Biochemist: A tryptophan sits on a helix in this site on a bacterial cell division protein, our target. What does a 94-residue minibinder need to fit the surface around it?

The target is: MTTITIETVIDAPPELCFELALDVDAHAESAAFSGERVVEPGRLSGVLQLGDLLTFEGRHFGFRQRFTTRIIEVDRPRRFVDAMVRGTFKRLRHVHEFHPADTGTLMRDILELDGLLGFLLKRHMQWFIQTKQQHLKDIIERRAVRSG

The starting binder is: GEAEVRALAEYTLGEFAEEYRLTEGQQAVIRPMLLRLLRYDFPHFKRMERIAAAGGEGLYARLARATAEHDPIADRYTAQIRRRLAEFARENGL

In silico complex, binder last:
């Protein structure tokens, strides 16, 4: 089993970070640099709830691949967990944590991957998740600063 | 370069072999496939890292363009190797 941990400091309250991390549109925007798209089955918009599915289609490792995750745990606004129900890895589990910090939120992502491809591509996956979460940070911070 | 690719391949294979207790025969099958994948993908990883490190205006659009330029090349050169690795993993419970 391969574990990847990414920490991102976000200048926004944990409640906003949590909500936007579960927002399908914010998620899709954060991963768009990789060519990923949100498709059926599952939610195409809105905020994911416990039991909801989210399906991504994009190019990873030279193939257009599709994987579906399910939200299996929600502890608002501190933590949620999604797990792959269909996809390329033998197993994938992603823990999202949101810890209050001096100037906002420490968002921690713990990605657990199982199988040969997850292990062989660990460094690429780590870079990809870090870049995606940096993009999500930028989206969240722009939302936090917008005028009413 | 080629030295970094070989070092990454041997490091990755060594870690995987230890965790899953791979036989020398299994390692001999994985090694050339891993080297071929990394030779192809490593320059792209380095390009993406350089774009990310430079940052600045339009960062995510520049990353998206680099991804789109790599995709057709990846389809041409690595698809068969990835299928063979996936089959090997399935057959060996990896």
């Amino acid at each position: 089993m391969t574990t990847i941990t990414i920490e991102t400091v976000i200048d926004a309250p944990p409640e906003l970070c949590f909500e936007l991390a579960l927002d399908v549109d914010a998620h899709a925007e954060s991963a768009a640099f990789s060519g990923e798209r949100v498709v059926e089955p599952g939610r195409l918009s809105g905020v994911l709830q416990l039991g909801d599915l989210l399906t991504f289609e994009g190019r990873h490792f030279g193939f257009r691949q599709r994987f579906t995750t399910r939200i299996i745990e929600v502890d608002r606004p501190r933590r949620f967990v999604d797990a792959m129900v269909r996809g390329t890895f033998k197993r994938l589990r992603h823990v999202h944590e949101f810890h209050p910090a001096d100037t906002g939120t420490l968002m921690r992502d713990i990605l657990e991957l199982d199988g040969l491809l997850g292990f062989l591509l660990k460094r690429h996956m780590q870079w990809f998740i870090q870049t995606k979460q940096q993009h999500l940070k930028d989206i969240i911070e722009r939302r936090a600063v917008r005028s009413g | 370069g080629e030295a970094e690719v070989r070092a990454l391949a041997e490091y990755t294979l060594g870690e995987f072999a230890e965790e899953y207790r791979l036989t020398e025969g299994q390692q001999a099958v994985i090694r050339p496939m891993l080297l071929r994948l990394l030779r192809y993908d490593f320059p792209h990883f380095k390009r993406m890292e350089r774009i990310a490190a430079a940052g600045g205006e339009g960062l995510y659009a520049r990353l998206a363009r680099a991804t789109a330029e790599h995709d057709p090349i990846a389809d041409r050169y690595t698809a068969q190797i990835r299928r063979r690795l996936a089959e090997f993993a399935r057959e060996n419970g990896l």

Structural biologist: Each trial is compared with the baseline, the best design so far. Structures and binding outcomes alike are computed predictions, not measurements.

Biochemist: How would you describe the impact of the binder swaps Y60→R/L94→Q?

Structural biologist: Negative, by prediction. Y60, on helix 3, rests against target H135 and hydrogen-bonds to its backbone and to target D138. Loop residue L94 only grazes the target. The variant cannot be placed reliably, so blaming the lost tyrosine is an inference.

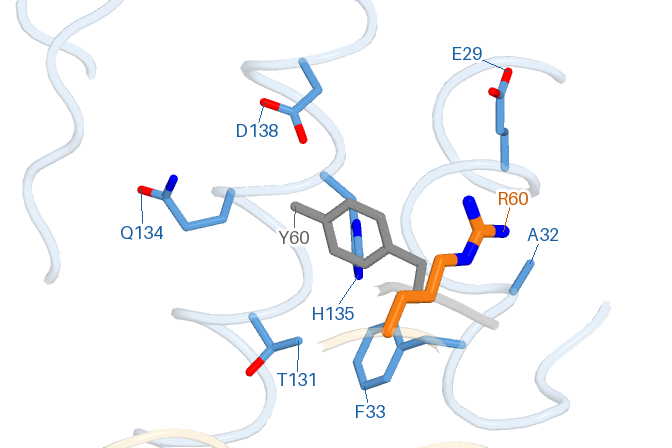
Y60→R near target H135 and D138, with the old side chain gray, the new one orange and target residues blue. In every panel, a dashed line is a polar contact in that particular model; the text counts only contacts that most of the models share.

Biochemist: What verdict would you give F16→L/T67→N?

Structural biologist: Very unfavourable; predicted binding falls sharply. F16, on helix 1, lies against target L116 and F119. T67, on helix 3, hydrogen-bonds to the target's F33 backbone and touches its S34. No dependable pose emerges, and either swap could be responsible.

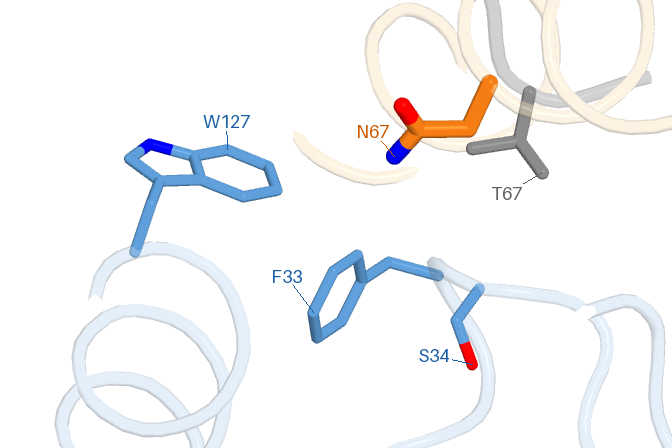
T67→N, laid onto the earlier pose, near target F33 and S34.

Biochemist: How does A52→K stack up against the baseline?

Structural biologist: Ahead on predicted binding, so it is kept. The helix 2 alanine hardly reaches the target's tryptophan, W127. Lysine lies against target W127 and T131 and hydrogen-bonds to Q130 and T131. Its long hydrocarbon stem and polar tip plausibly suit a ring bordered by polar groups.

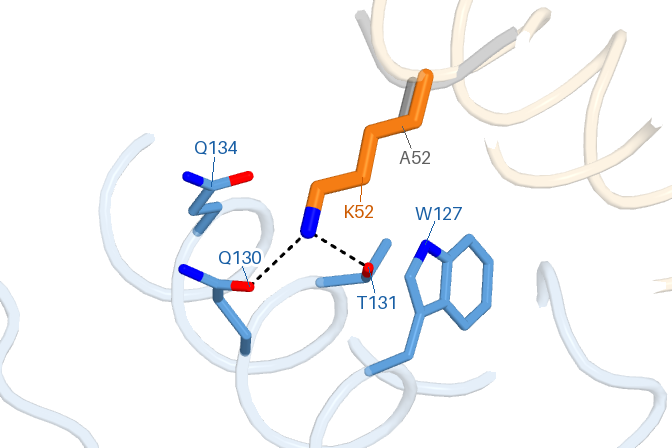
A52→K beside target W127, Q130 and T131.

Biochemist: Would you anticipate weaker binding with F42→Y/I81→L?

Structural biologist: No, better binding is predicted, and both carry forward. Position 42, on helix 2, makes no lasting contact either way. On helix 3, leucine reaches target F63, where isoleucine has no steady partner. The pose shifts: binder F16 leaves target L116 and F119 for F63, and binder Y11 meets target L117. Gathering nonpolar groups around that phenylalanine may help, though neither swap is isolated.

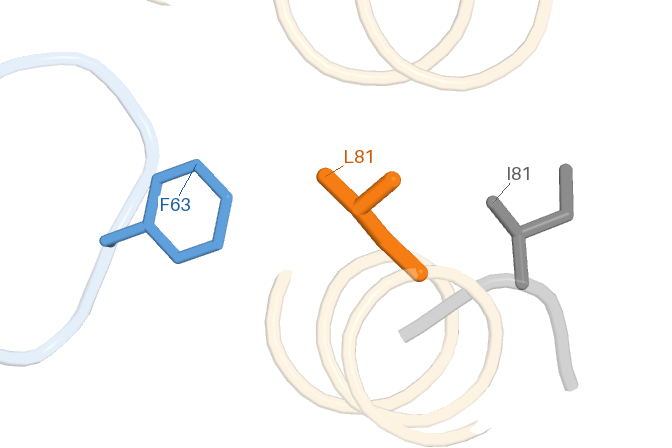
I81→L near target F63, with the old binder laid onto the new pose.

Biochemist: Does A64→F/L81→M favour or disfavour binding?

Structural biologist: It strongly disfavours predicted binding. On helix 3, A64 skims target F33 and L81 presses on target F63. A large ring might crowd the first spot, or flexible methionine might fit the second poorly, but there is no trustworthy pose to settle it.

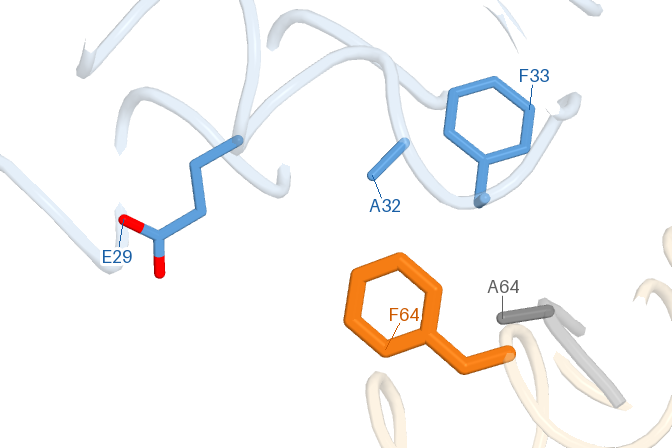
A64→F near target E29, A32 and F33.

Biochemist: Is E4→R/K52→R harmful or helpful to the complex?

Structural biologist: Harmful, as modelled. On helix 1, E4 touches target L120, whereas arginine finds no steady partner. R52 keeps lysine's contacts and adds hydrogen bonds to target Q130 and the W127 backbone. Yet the pose shifts, taking binder F16 off target F63 and binder Y11 off target L117. Those losses may outweigh the added bonds.

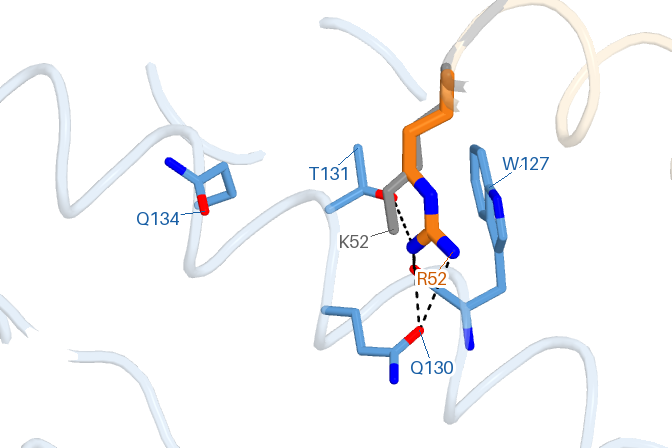
K52→R beside target W127, Q130 and T131.

Biochemist: What impact does L38→F/T78→E have?

Structural biologist: A positive one on predicted binding, so both join the baseline. On helix 2, leucine only brushes target F61 and G62, while phenylalanine settles against them and F63. On helix 3, T78 hydrogen-bonds to the target's G62 backbone. Glutamate instead bonds to the target's R64 backbone and forms a salt bridge with its R59, still touching F63. Both aromatic bulk and complementary charge could contribute.

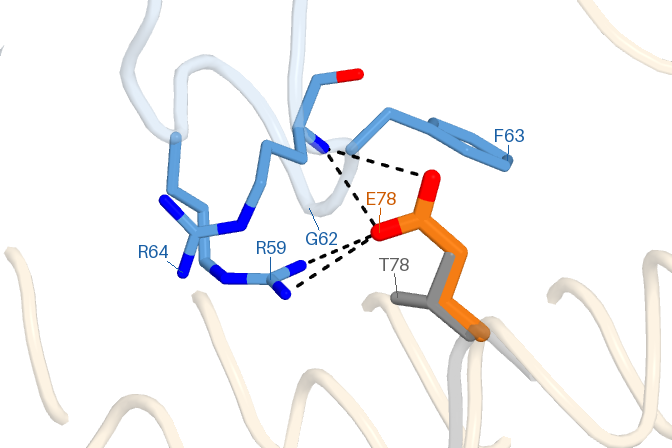
T78→E among target R59, G62, F63 and R64.

Biochemist: Your verdict on L8→N/D75→E?

Structural biologist: Unfavourable; computed binding goes down. L8, on helix 1, nestles against target L121, but polar asparagine merely grazes target R123. Either acid at 75, on helix 3, pairs with target R59 and R64. The pose moves, and binder Y11 and T12 lose contacts, so I suspect the helix 1 swap.

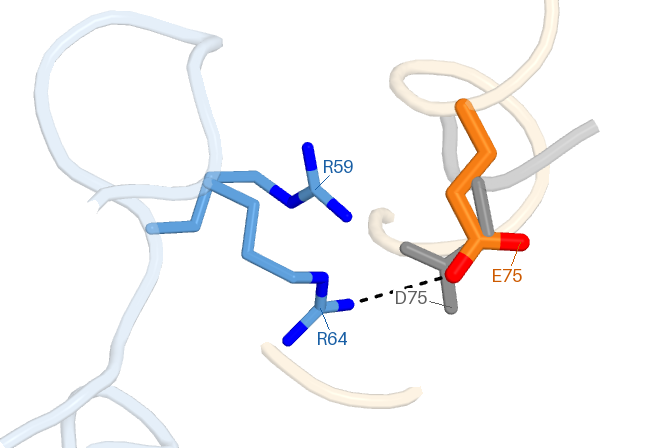
D75→E beside target R59 and R64.

Biochemist: Where does A3→E/P43→R stand against the baseline?

Structural biologist: Ahead in the prediction, and both are retained. Neither position, on helices 1 and 2 respectively, has a persistent target contact before or after. The contacts don't explain this gain.

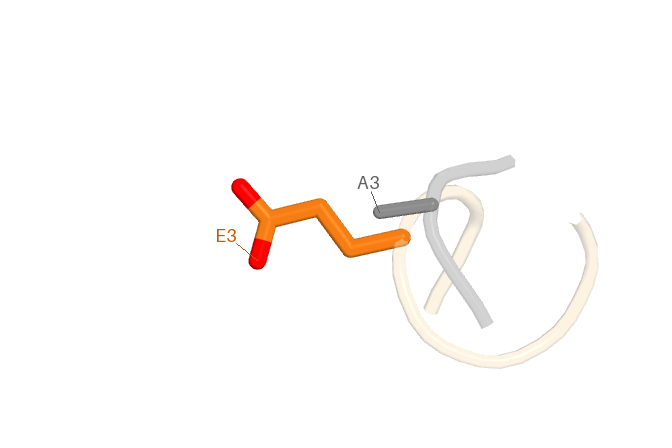
A3→E, with no target residue close enough to draw.

Biochemist: Would you expect Y60→F to bind less well?

Structural biologist: No, comparable binding is expected, and the baseline keeps tyrosine. Phenylalanine gives up the hydrogen bond to the target's H135 backbone but sits against its F33, Q134 and H135. The ring seems to matter more than the hydroxyl.

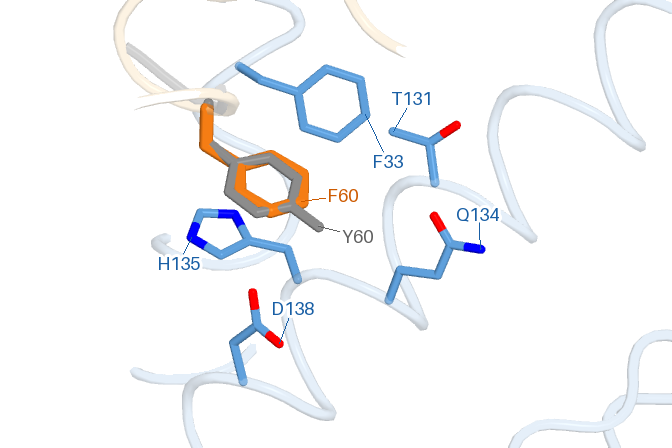
Y60→F near target F33, Q134 and H135.

Biochemist: Does F16→N work for or against binding?

Structural biologist: Heavily against, by prediction. Binder F16 leans on target F63, and with asparagine no reliable pose is found. As a lone swap, it suggests that a small polar amide cannot replace this contact between rings.

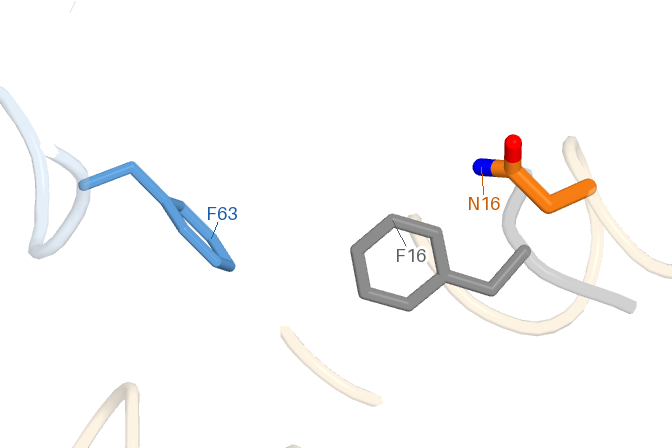
F16→N, laid onto the earlier pose, near target F63.

Biochemist: Is Y60→R alone helpful or harmful?

Structural biologist: Very harmful to modelled binding. Arginine still touches target H135 but loses the backbone hydrogen bond and brings its positive charge near target R142. Binder K52 also loses contact with target W127 and Q134. Since phenylalanine manages without that backbone bond, repulsion and the missing ring are likelier causes.

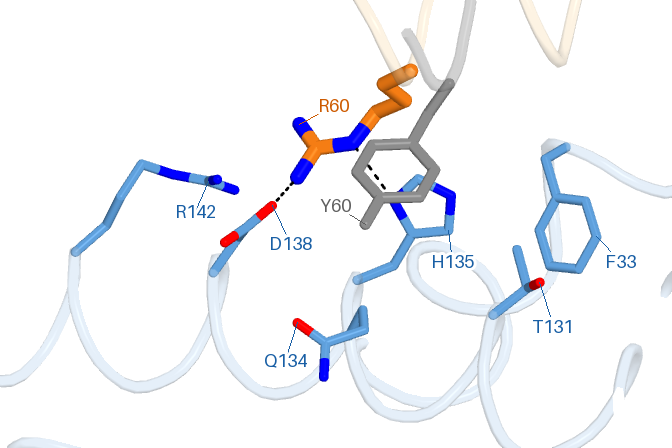
Y60→R near target H135, D138 and R142.

Biochemist: How would you describe the effect of L37→A/D41→Q?

Structural biologist: Strongly negative, as computed. On helix 2, L37 covers target G62 and F63, while D41 hydrogen-bonds to that glycine's backbone. The variant adopts a different pose, with A37 on target L116 and Q41 on target L117. The original pair probably helps position the binder, though their roles cannot be separated.

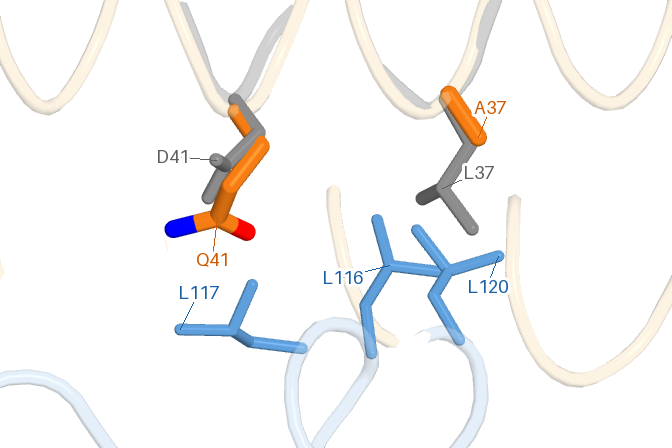
L37→A/D41→Q near target L116, L117 and L120, with the old binder laid onto the new pose.

Biochemist: How do you judge L63→Q?

Structural biologist: Unfavourably; predicted binding drops. Binder L63, on helix 3, rests on target F33. Glutamine keeps that contact and hydrogen-bonds to target H135, but binder Y60 loses its bond there, and binder K52 its bond to target Q134. The new amide may disturb its neighbours more than it contributes.

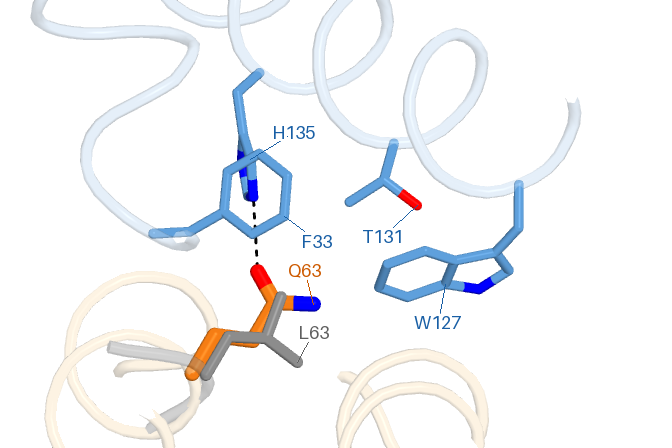
L63→Q near target F33 and H135.

Biochemist: How does E49→Q compare with the baseline?

Structural biologist: Roughly level on predicted binding, so glutamate stays. Both side chains lie against target W127 from helix 2, while a few contacts come and go elsewhere. The charge here appears dispensable.

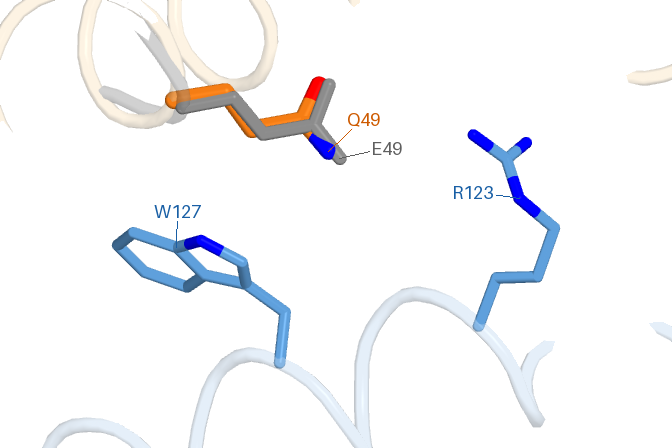
E49→Q beside target R123 and W127.

Biochemist: Which design comes out best overall?

Structural biologist: The one carrying A3→E/L38→F/F42→Y/P43→R/A52→K/T78→E/I81→L. It is predicted to bind far better than the start, with a confidently modelled interface.

Its sequence is: GEEEVRALAEYTLGEFAEEYRLTEGQQAVIRPMLLRLFRYDYRHFKRMERIKAAGGEGLYARLARATAEHDPIADRYEAQLRRRLAEFARENGL

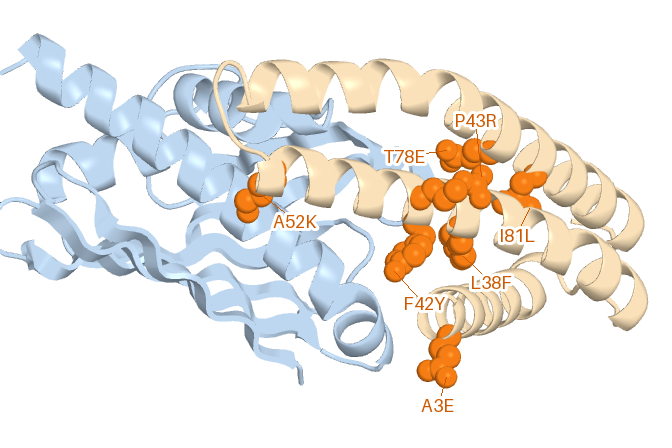
The final complex, with the target pale blue, the binder pale orange and side chains that differ from the start as orange spheres.

Biochemist: So what does this target want from a binder?

Structural biologist: The predictions favour a nonpolar cluster around target F63, including binder F16, L37, F38 and L81, with binder D41 bonding to the adjacent backbone. Binder L8 and Y11 cover the target's helical leucines. Acids at binder 71, 75 and 78 complement the target's R59 and R64 patch.

Around target W127, they favour a long side chain with a hydrogen-bonding tip at binder 52, where lysine is the only gain traced to a single swap. Binder 60 does best with an aromatic ring against target H135, while binder L63 and T67 hold target F33.

They argue against arginine at binder 60 and polar amides at 16 or 63. Paired swaps also suggest caution about bulk at binder 64 or stripping the leucines at 8 and 37. An added hydrogen bond need not improve predicted binding when other contacts are lost with it.